# Nanobody substitutions against a Fomitopsidaceae SHSP domain-containing protein

Target, an SHSP domain-containing protein from Fomitopsidaceae (possibly a single domain of it): MFMQRSSEQYTFCARVPKGLSTEMVTVYVKRGCRLAVVADAWHLEHDAHCKWEIGFTPGDVNLSAVHVLLDASGNLTLNVPRRGLVSEEHALPTFL

Starting nanobody: QVQLQESGGGLVQAGGSLRLSCAASGSISSINLRGWYRQAPGKEREFVAAINSEGGTLYADSVKGRFTISRDNAKNTVYLQMNSLKPEDTAVYYCAVKLLDERGTRYWGQGTQVTVSS

The site on the target comprised strand residues T26, Y28, K30, V38, D40, H49, K51 and E53, helical residues E23 and M24, and loop residues G19, L20, V25, W42 and H43. Numbering is sequential along each chain and follows no antibody scheme.

All structures and binding outcomes here were computed, and none was measured. Each trial was made on, and compared with, the best design so far, called the parent sequence. All substitutions were in the binder.

## Trial 1: D101E + G104E

Two CDR3 residues became glutamate. Their original contacts were unknown, since the starting nanobody could not be placed reliably on the target. The pair was predicted to boost binding and was carried forward.

Binder E101 rested against target Y28 and made a backbone hydrogen bond to target K51. Binder E104 touched target D47 despite their like charges. The longer reach at 101 may have helped, but neither substitution was tested alone.

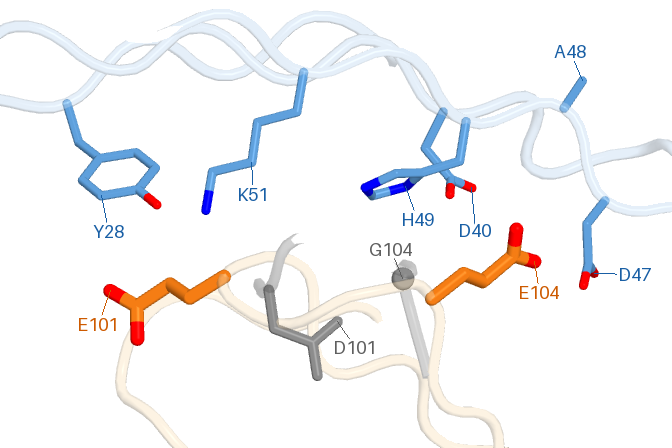
D101E + G104E near target Y28, D47 and K51, with old side chains in gray, new ones in orange and target residues in blue. Throughout, dashed lines are the polar contacts of just the one model drawn; some don't hold up in repeat predictions, and the text doesn't count them.

## Trial 2: L33S + E54G + R103G

Each CDR had one side chain shortened or removed. Binder L33 had lain against target W42, while E54 and R103 had no consistent partners. Together the substitutions were predicted to boost binding greatly, and the variant became the parent sequence.

The pose shifted. Binder S33 still contacted target W42 and now hydrogen-bonded to both it and target D40, while G54 and G103 only grazed target E23 and H49, respectively. Binder N32 gained hydrogen bonds to target T26 and D40, and binder Y37 traded a hydrogen bond to the W42 backbone for packing against that residue. Contacts of binder I31 with target Y28 and binder N52 with target W42 were lost. Less bulk may have let these polar groups meet, though no single substitution could be credited.

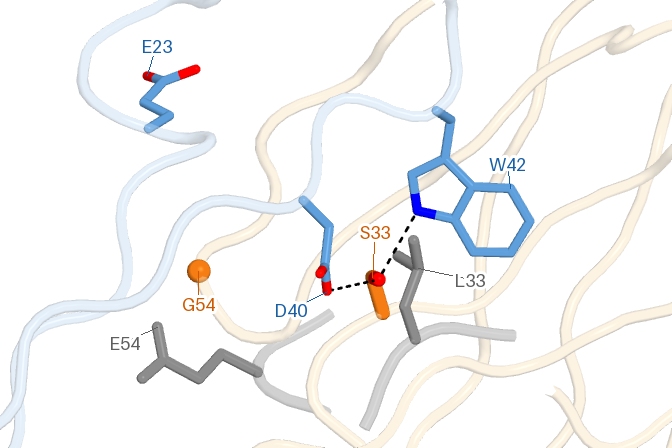
L33S + E54G with target E23, D40 and W42.

## Trial 3: S53R

In CDR2, arginine replaced a serine that had just brushed target T26. This substitution was predicted to boost binding and was kept.

R53 packed against that threonine, probably because its long side chain could span the gap. Binder N52 also gained a hydrogen bond to target T26, and binder L58 settled against target M24, suggesting a better-seated CDR2.

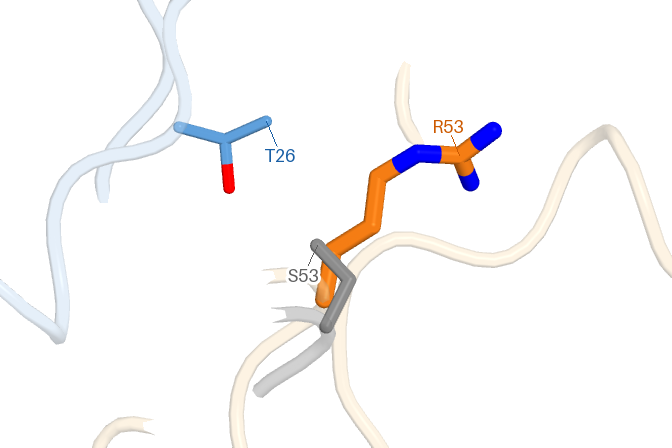
S53R beside target T26.

## Trial 4: N32I + E101Q + G103K

Binder N32 had hydrogen-bonded to target T26 and D40, and G103 had skimmed target H49. By now, binder E101 had a hydrogen bond to target Y28 and salt bridges to target K30 and K51, although it lay near the like-charged target E53. The combination was predicted to diminish binding sharply and was dropped.

No reliable pose emerged. Isoleucine cannot make side-chain hydrogen bonds, glutamine cannot form salt bridges, and lysine adds bulk, so any of the three could have contributed.

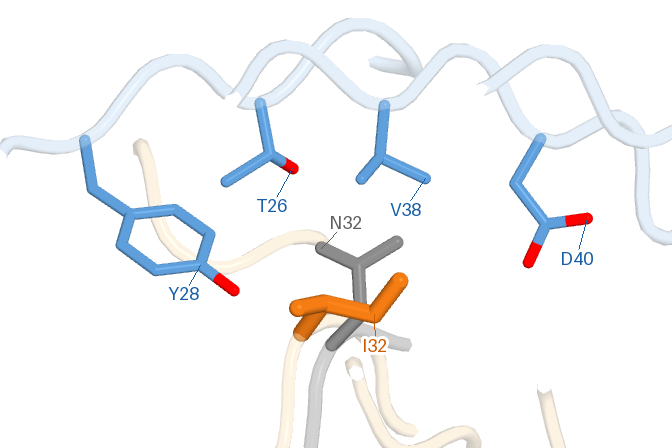
N32I with target T26, Y28, V38 and D40.

## Trial 5: K98R + L99D

In CDR3, K98 had rested on target D40 and W42, and L99 had lightly touched target H49. Predicted binding was greatly diminished, so the parent sequence stood.

The complex could not be modelled with confidence. Arginine's broader tip may have fitted poorly, or the new aspartate may have been unfavorable near the target's acidic residues.

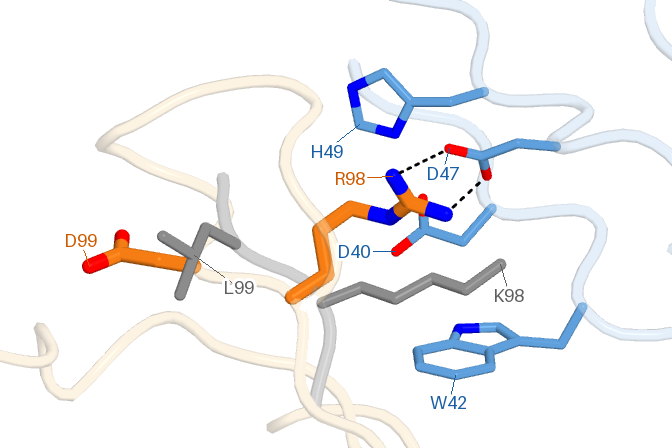
K98R + L99D with target D40, W42, D47 and H49.

## Trial 6: G103L

Leucine replaced the CDR3 glycine at the edge of target H49. On its own, this was predicted to diminish binding severely, and it was not kept.

L103 packed against target V38, H49 and K51, but its neighbors rearranged. Binder N32 and R53 left target T26 for Y28, and binder E101 lost its hydrogen bond to that tyrosine. Bulk at 103 apparently displaced better interactions than it added.

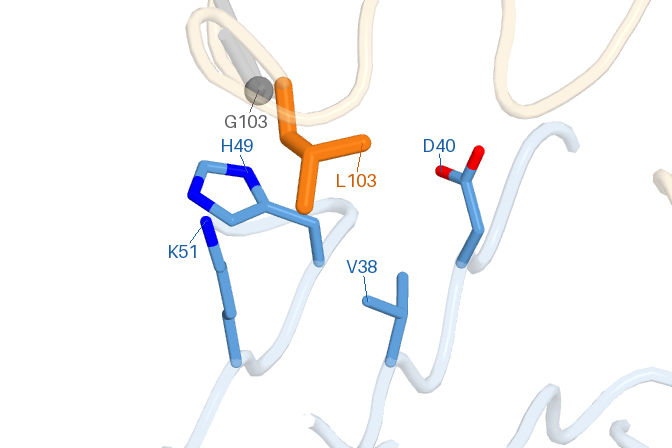
G103L among target V38, D40, H49 and K51.

## Trial 7: K98I

The binder lysine lying against target D40 and W42 became a branched, uncharged isoleucine. Binding was predicted to be much diminished, and lysine was retained.

I98 touched target W42 and H49 but no longer D40. Binder L100 gained target V38, while binder F47 and L58 lost target H43 and binder R53 lost target T26. Lysine probably suited this spot by offering a slender hydrocarbon stem to the tryptophan and a positive charge near the aspartate.

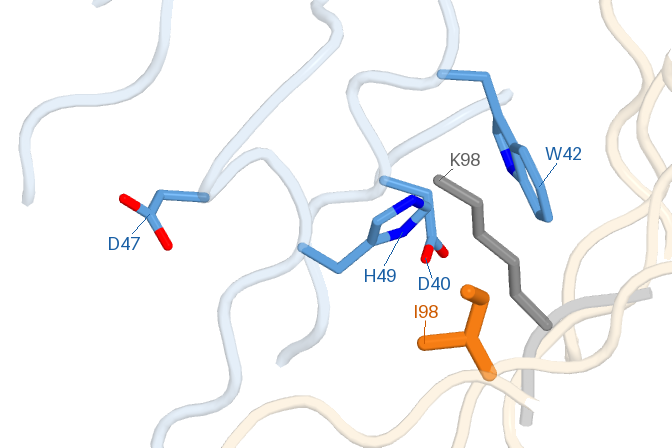
K98I with target D40, W42, D47 and H49.

## Trial 8: G56A

A methyl group was added to CDR2 residue G56, whose backbone had hydrogen-bonded to that of target E23. Predicted binding was essentially unchanged, and the parent sequence kept glycine.

A56 packed against target E23 and M24, while binder N52 lost its hydrogen bond to target T26. The added packing may have roughly offset the lost hydrogen bonding.

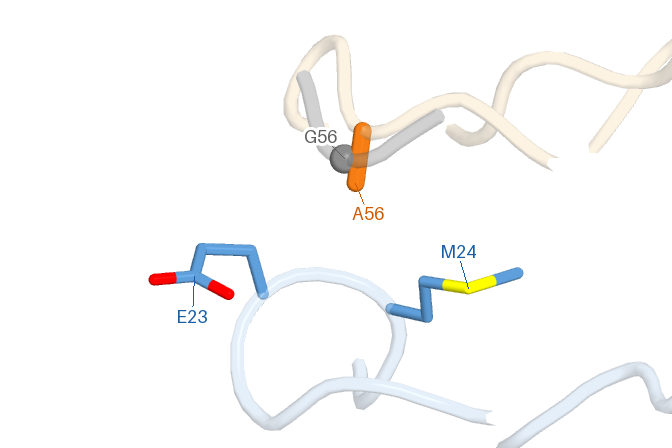
G56A beside target E23 and M24.

## Trial 9: G56R + E101K

This trial enlarged binder G56, the backbone partner of target E23, and reversed the charge of binder E101, which had bridged target K30 and K51. The pair was predicted to diminish binding heavily and was discarded.

There was no dependable pose to inspect. Repulsion between K101 and the two target lysines was a plausible cause, but crowding at 56 could not be excluded.

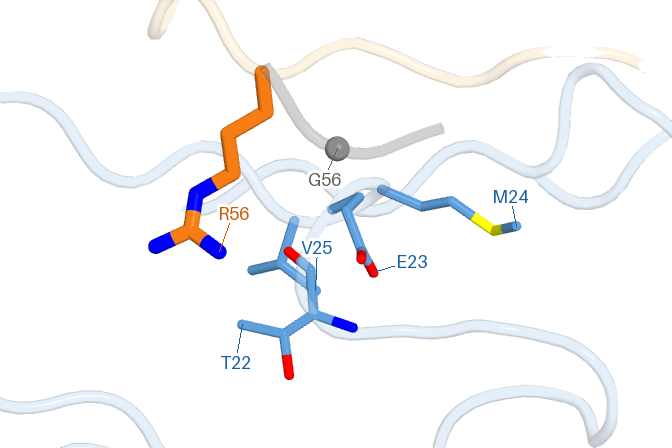
G56R with target T22, E23, M24 and V25.

## Trial 10: S33N + L100F

Binder S33 had hydrogen-bonded to target D40 and W42, and binder L100 had leaned on target Y28. Enlarging both was predicted to diminish binding greatly, and neither substitution was kept.

The nanobody's placement became uncertain. Asparagine is polar but may have been too long to reproduce serine's bonds, or the rigid phenylalanine may have crowded the tyrosine.

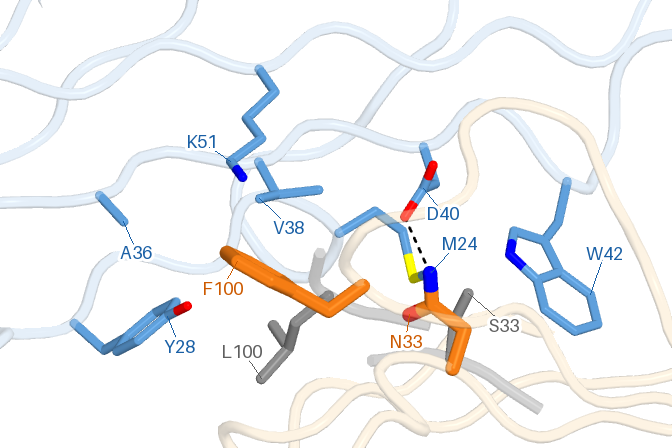
S33N + L100F with target residues including Y28, D40 and W42.

## Trial 11: G35D

Aspartate replaced a CDR1 glycine that had only slight contact with target W42. This single substitution was predicted to diminish binding drastically, so glycine stayed.

No trustworthy pose remained to show why. The position may have lacked room for a side chain, particularly a charged one that would need to shed water beside the tryptophan.

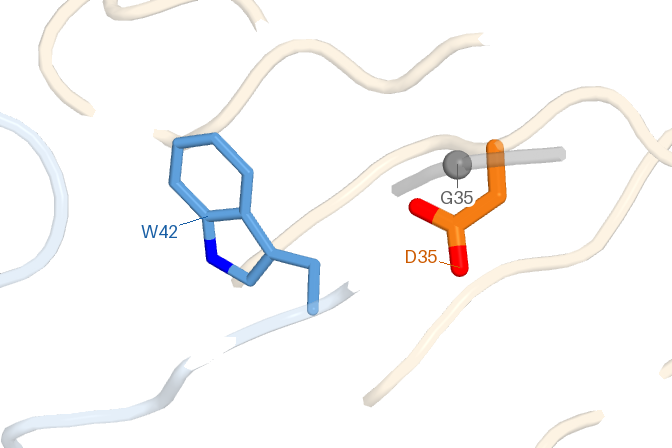
G35D beside target W42.

## Trial 12: T57I + A96F + L100Q

Binder T57 had grazed target M24, while binder A96 and L100 had packed against target W42 and Y28, respectively. With all three replaced, predicted binding was sharply diminished, and the variant was set aside.

A confident model of the complex was again lacking. Phenylalanine might have filled the space the tryptophan occupied, and glutamine might have weakened a nonpolar contact, but their effects were not separated.

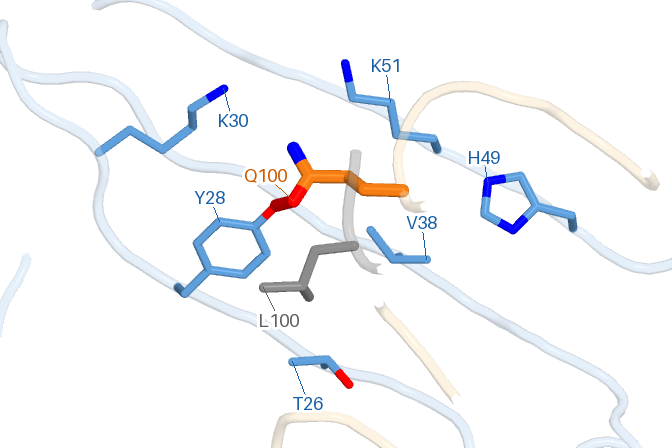
L100Q with target residues including Y28, V38 and K51.

## Trial 13: N32K + R34Y + G56W

Binder N32 had hydrogen-bonded to target T26 and D40, R34 had brushed target W42, and G56 had paired with the backbone of target E23. The set was predicted to diminish binding severely and was not adopted.

The variant could not be positioned reliably. Losing the asparagine's bonds or fitting a tryptophan into CDR2 were both possible explanations.

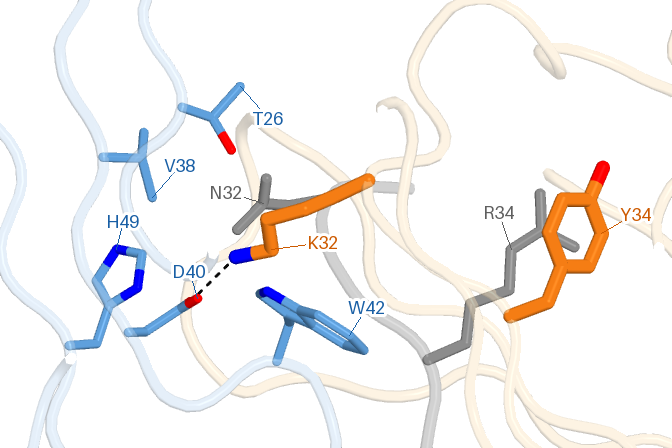
N32K + R34Y with target T26, V38, D40, W42 and H49.

## Trial 14: L58D

In CDR2, aspartate replaced a leucine that had contacted target M24 and H43. The substitution was predicted to diminish binding, leaving the parent sequence in place.

D58 kept the methionine contact but lost the histidine, and binder Y37 gained a hydrogen bond to the backbone of target W42. A short, charged side chain probably covered this patch less well than leucine.

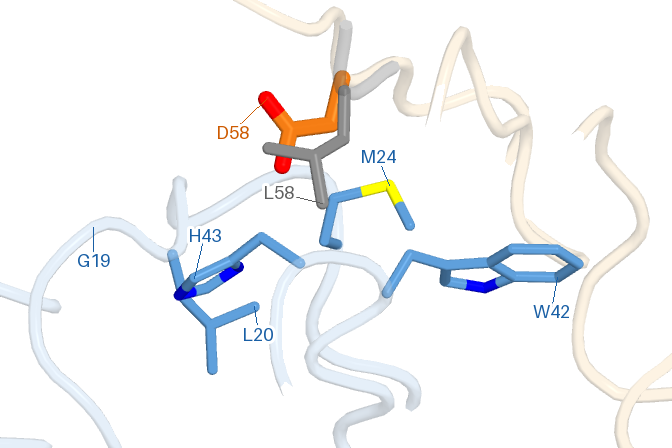
L58D with target G19, L20, M24, W42 and H43.

## Trial 15: R53F + K98R

Binder R53 had lain against target T26, and binder K98 against target D40 and W42. Replacing both was predicted to diminish binding greatly, and the pair was dropped.

F53 still touched the threonine. R98 formed salt bridges to target D40 and D47 but left W42. Binder N32 lost its hydrogen bonds to target T26 and D40, and binder S33 lost its own to D40. Arginine may have competed with CDR1 for that aspartate, although K98R was never tested alone.

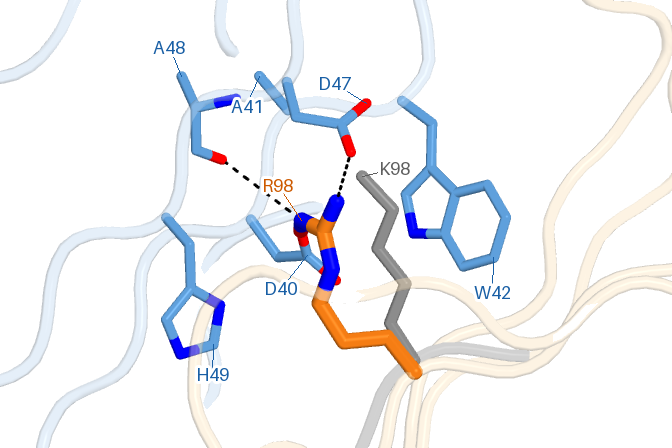
K98R with target residues including D40, W42 and D47.

## Trial 16: S33F + A96V

Both binder residues had packed against target W42, and S33 had also hydrogen-bonded to it and to target D40. The larger, nonpolar pair was predicted to diminish binding and was not carried forward.

In a shifted pose, F33 touched target D40 and W42 without hydrogen bonds, and V96 had no stable contact. Binder Y37 exchanged its packing on target W42 for backbone hydrogen bonds to target W42 and L44 and contact with E45. Binder N52 lost its packing on target M24 and its bond to T26. Extra bulk around the tryptophan probably pushed the nanobody out of position.

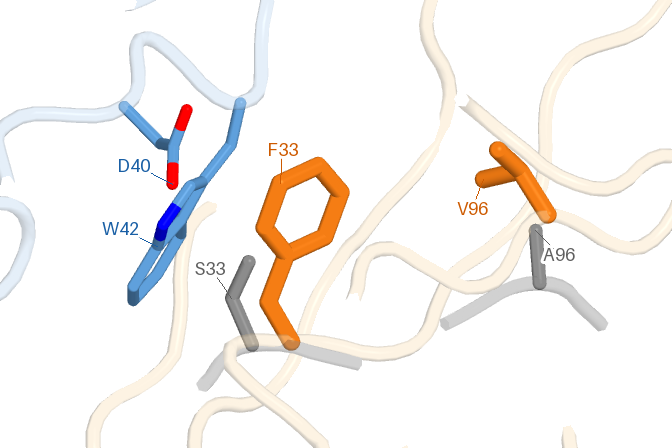
S33F + A96V with target D40 and W42.

## The final design and what the predictions favored

The best design came from trial 3 and carried L33S + S53R + E54G + D101E + R103G + G104E. Together, these were predicted to boost binding greatly over the start, with moderate confidence in the modelled interface.

Final nanobody: QVQLQESGGGLVQAGGSLRLSCAASGSISSINSRGWYRQAPGKEREFVAAINRGGGTLYADSVKGRFTISRDNAKNTVYLQMNSLKPEDTAVYYCAVKLLEEGETRYWGQGTQVTVSS

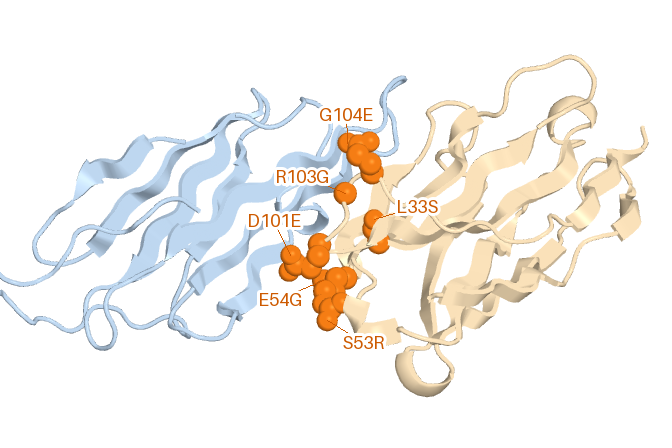
The final complex, with the target in pale blue, the binder in pale orange and side chains that differ from the start as orange spheres.

The predictions favored a binder that surrounded target W42 without crowding it, using small residues at S33, G35, A50 and A96, framework aromatics at Y37 and F47, and lysine at 98. Next to this pocket, short polar side chains suited target D40, which hydrogen-bonded to binder N32 and S33.

In CDR2, they favored N52 for hydrogen bonds to target E23, M24 and T26, arginine over serine at 53, glycine or alanine at 56, and a nonpolar L58 against target M24 and H43. In CDR3, the favored design placed L100 on target Y28 and an acidic E101 by target K30 and K51. Evidence for binder positions 32, 33, 96, 100 and 101 came from combined substitutions, and that for 37, 47, 50 and 52 from contacts alone.

The clearest things to avoid were aspartate at binder 35 or 58, isoleucine at 98 and leucine at 103. New packing or salt bridges were generally not favored when they came at the expense of the hydrogen bonds to target T26 and D40.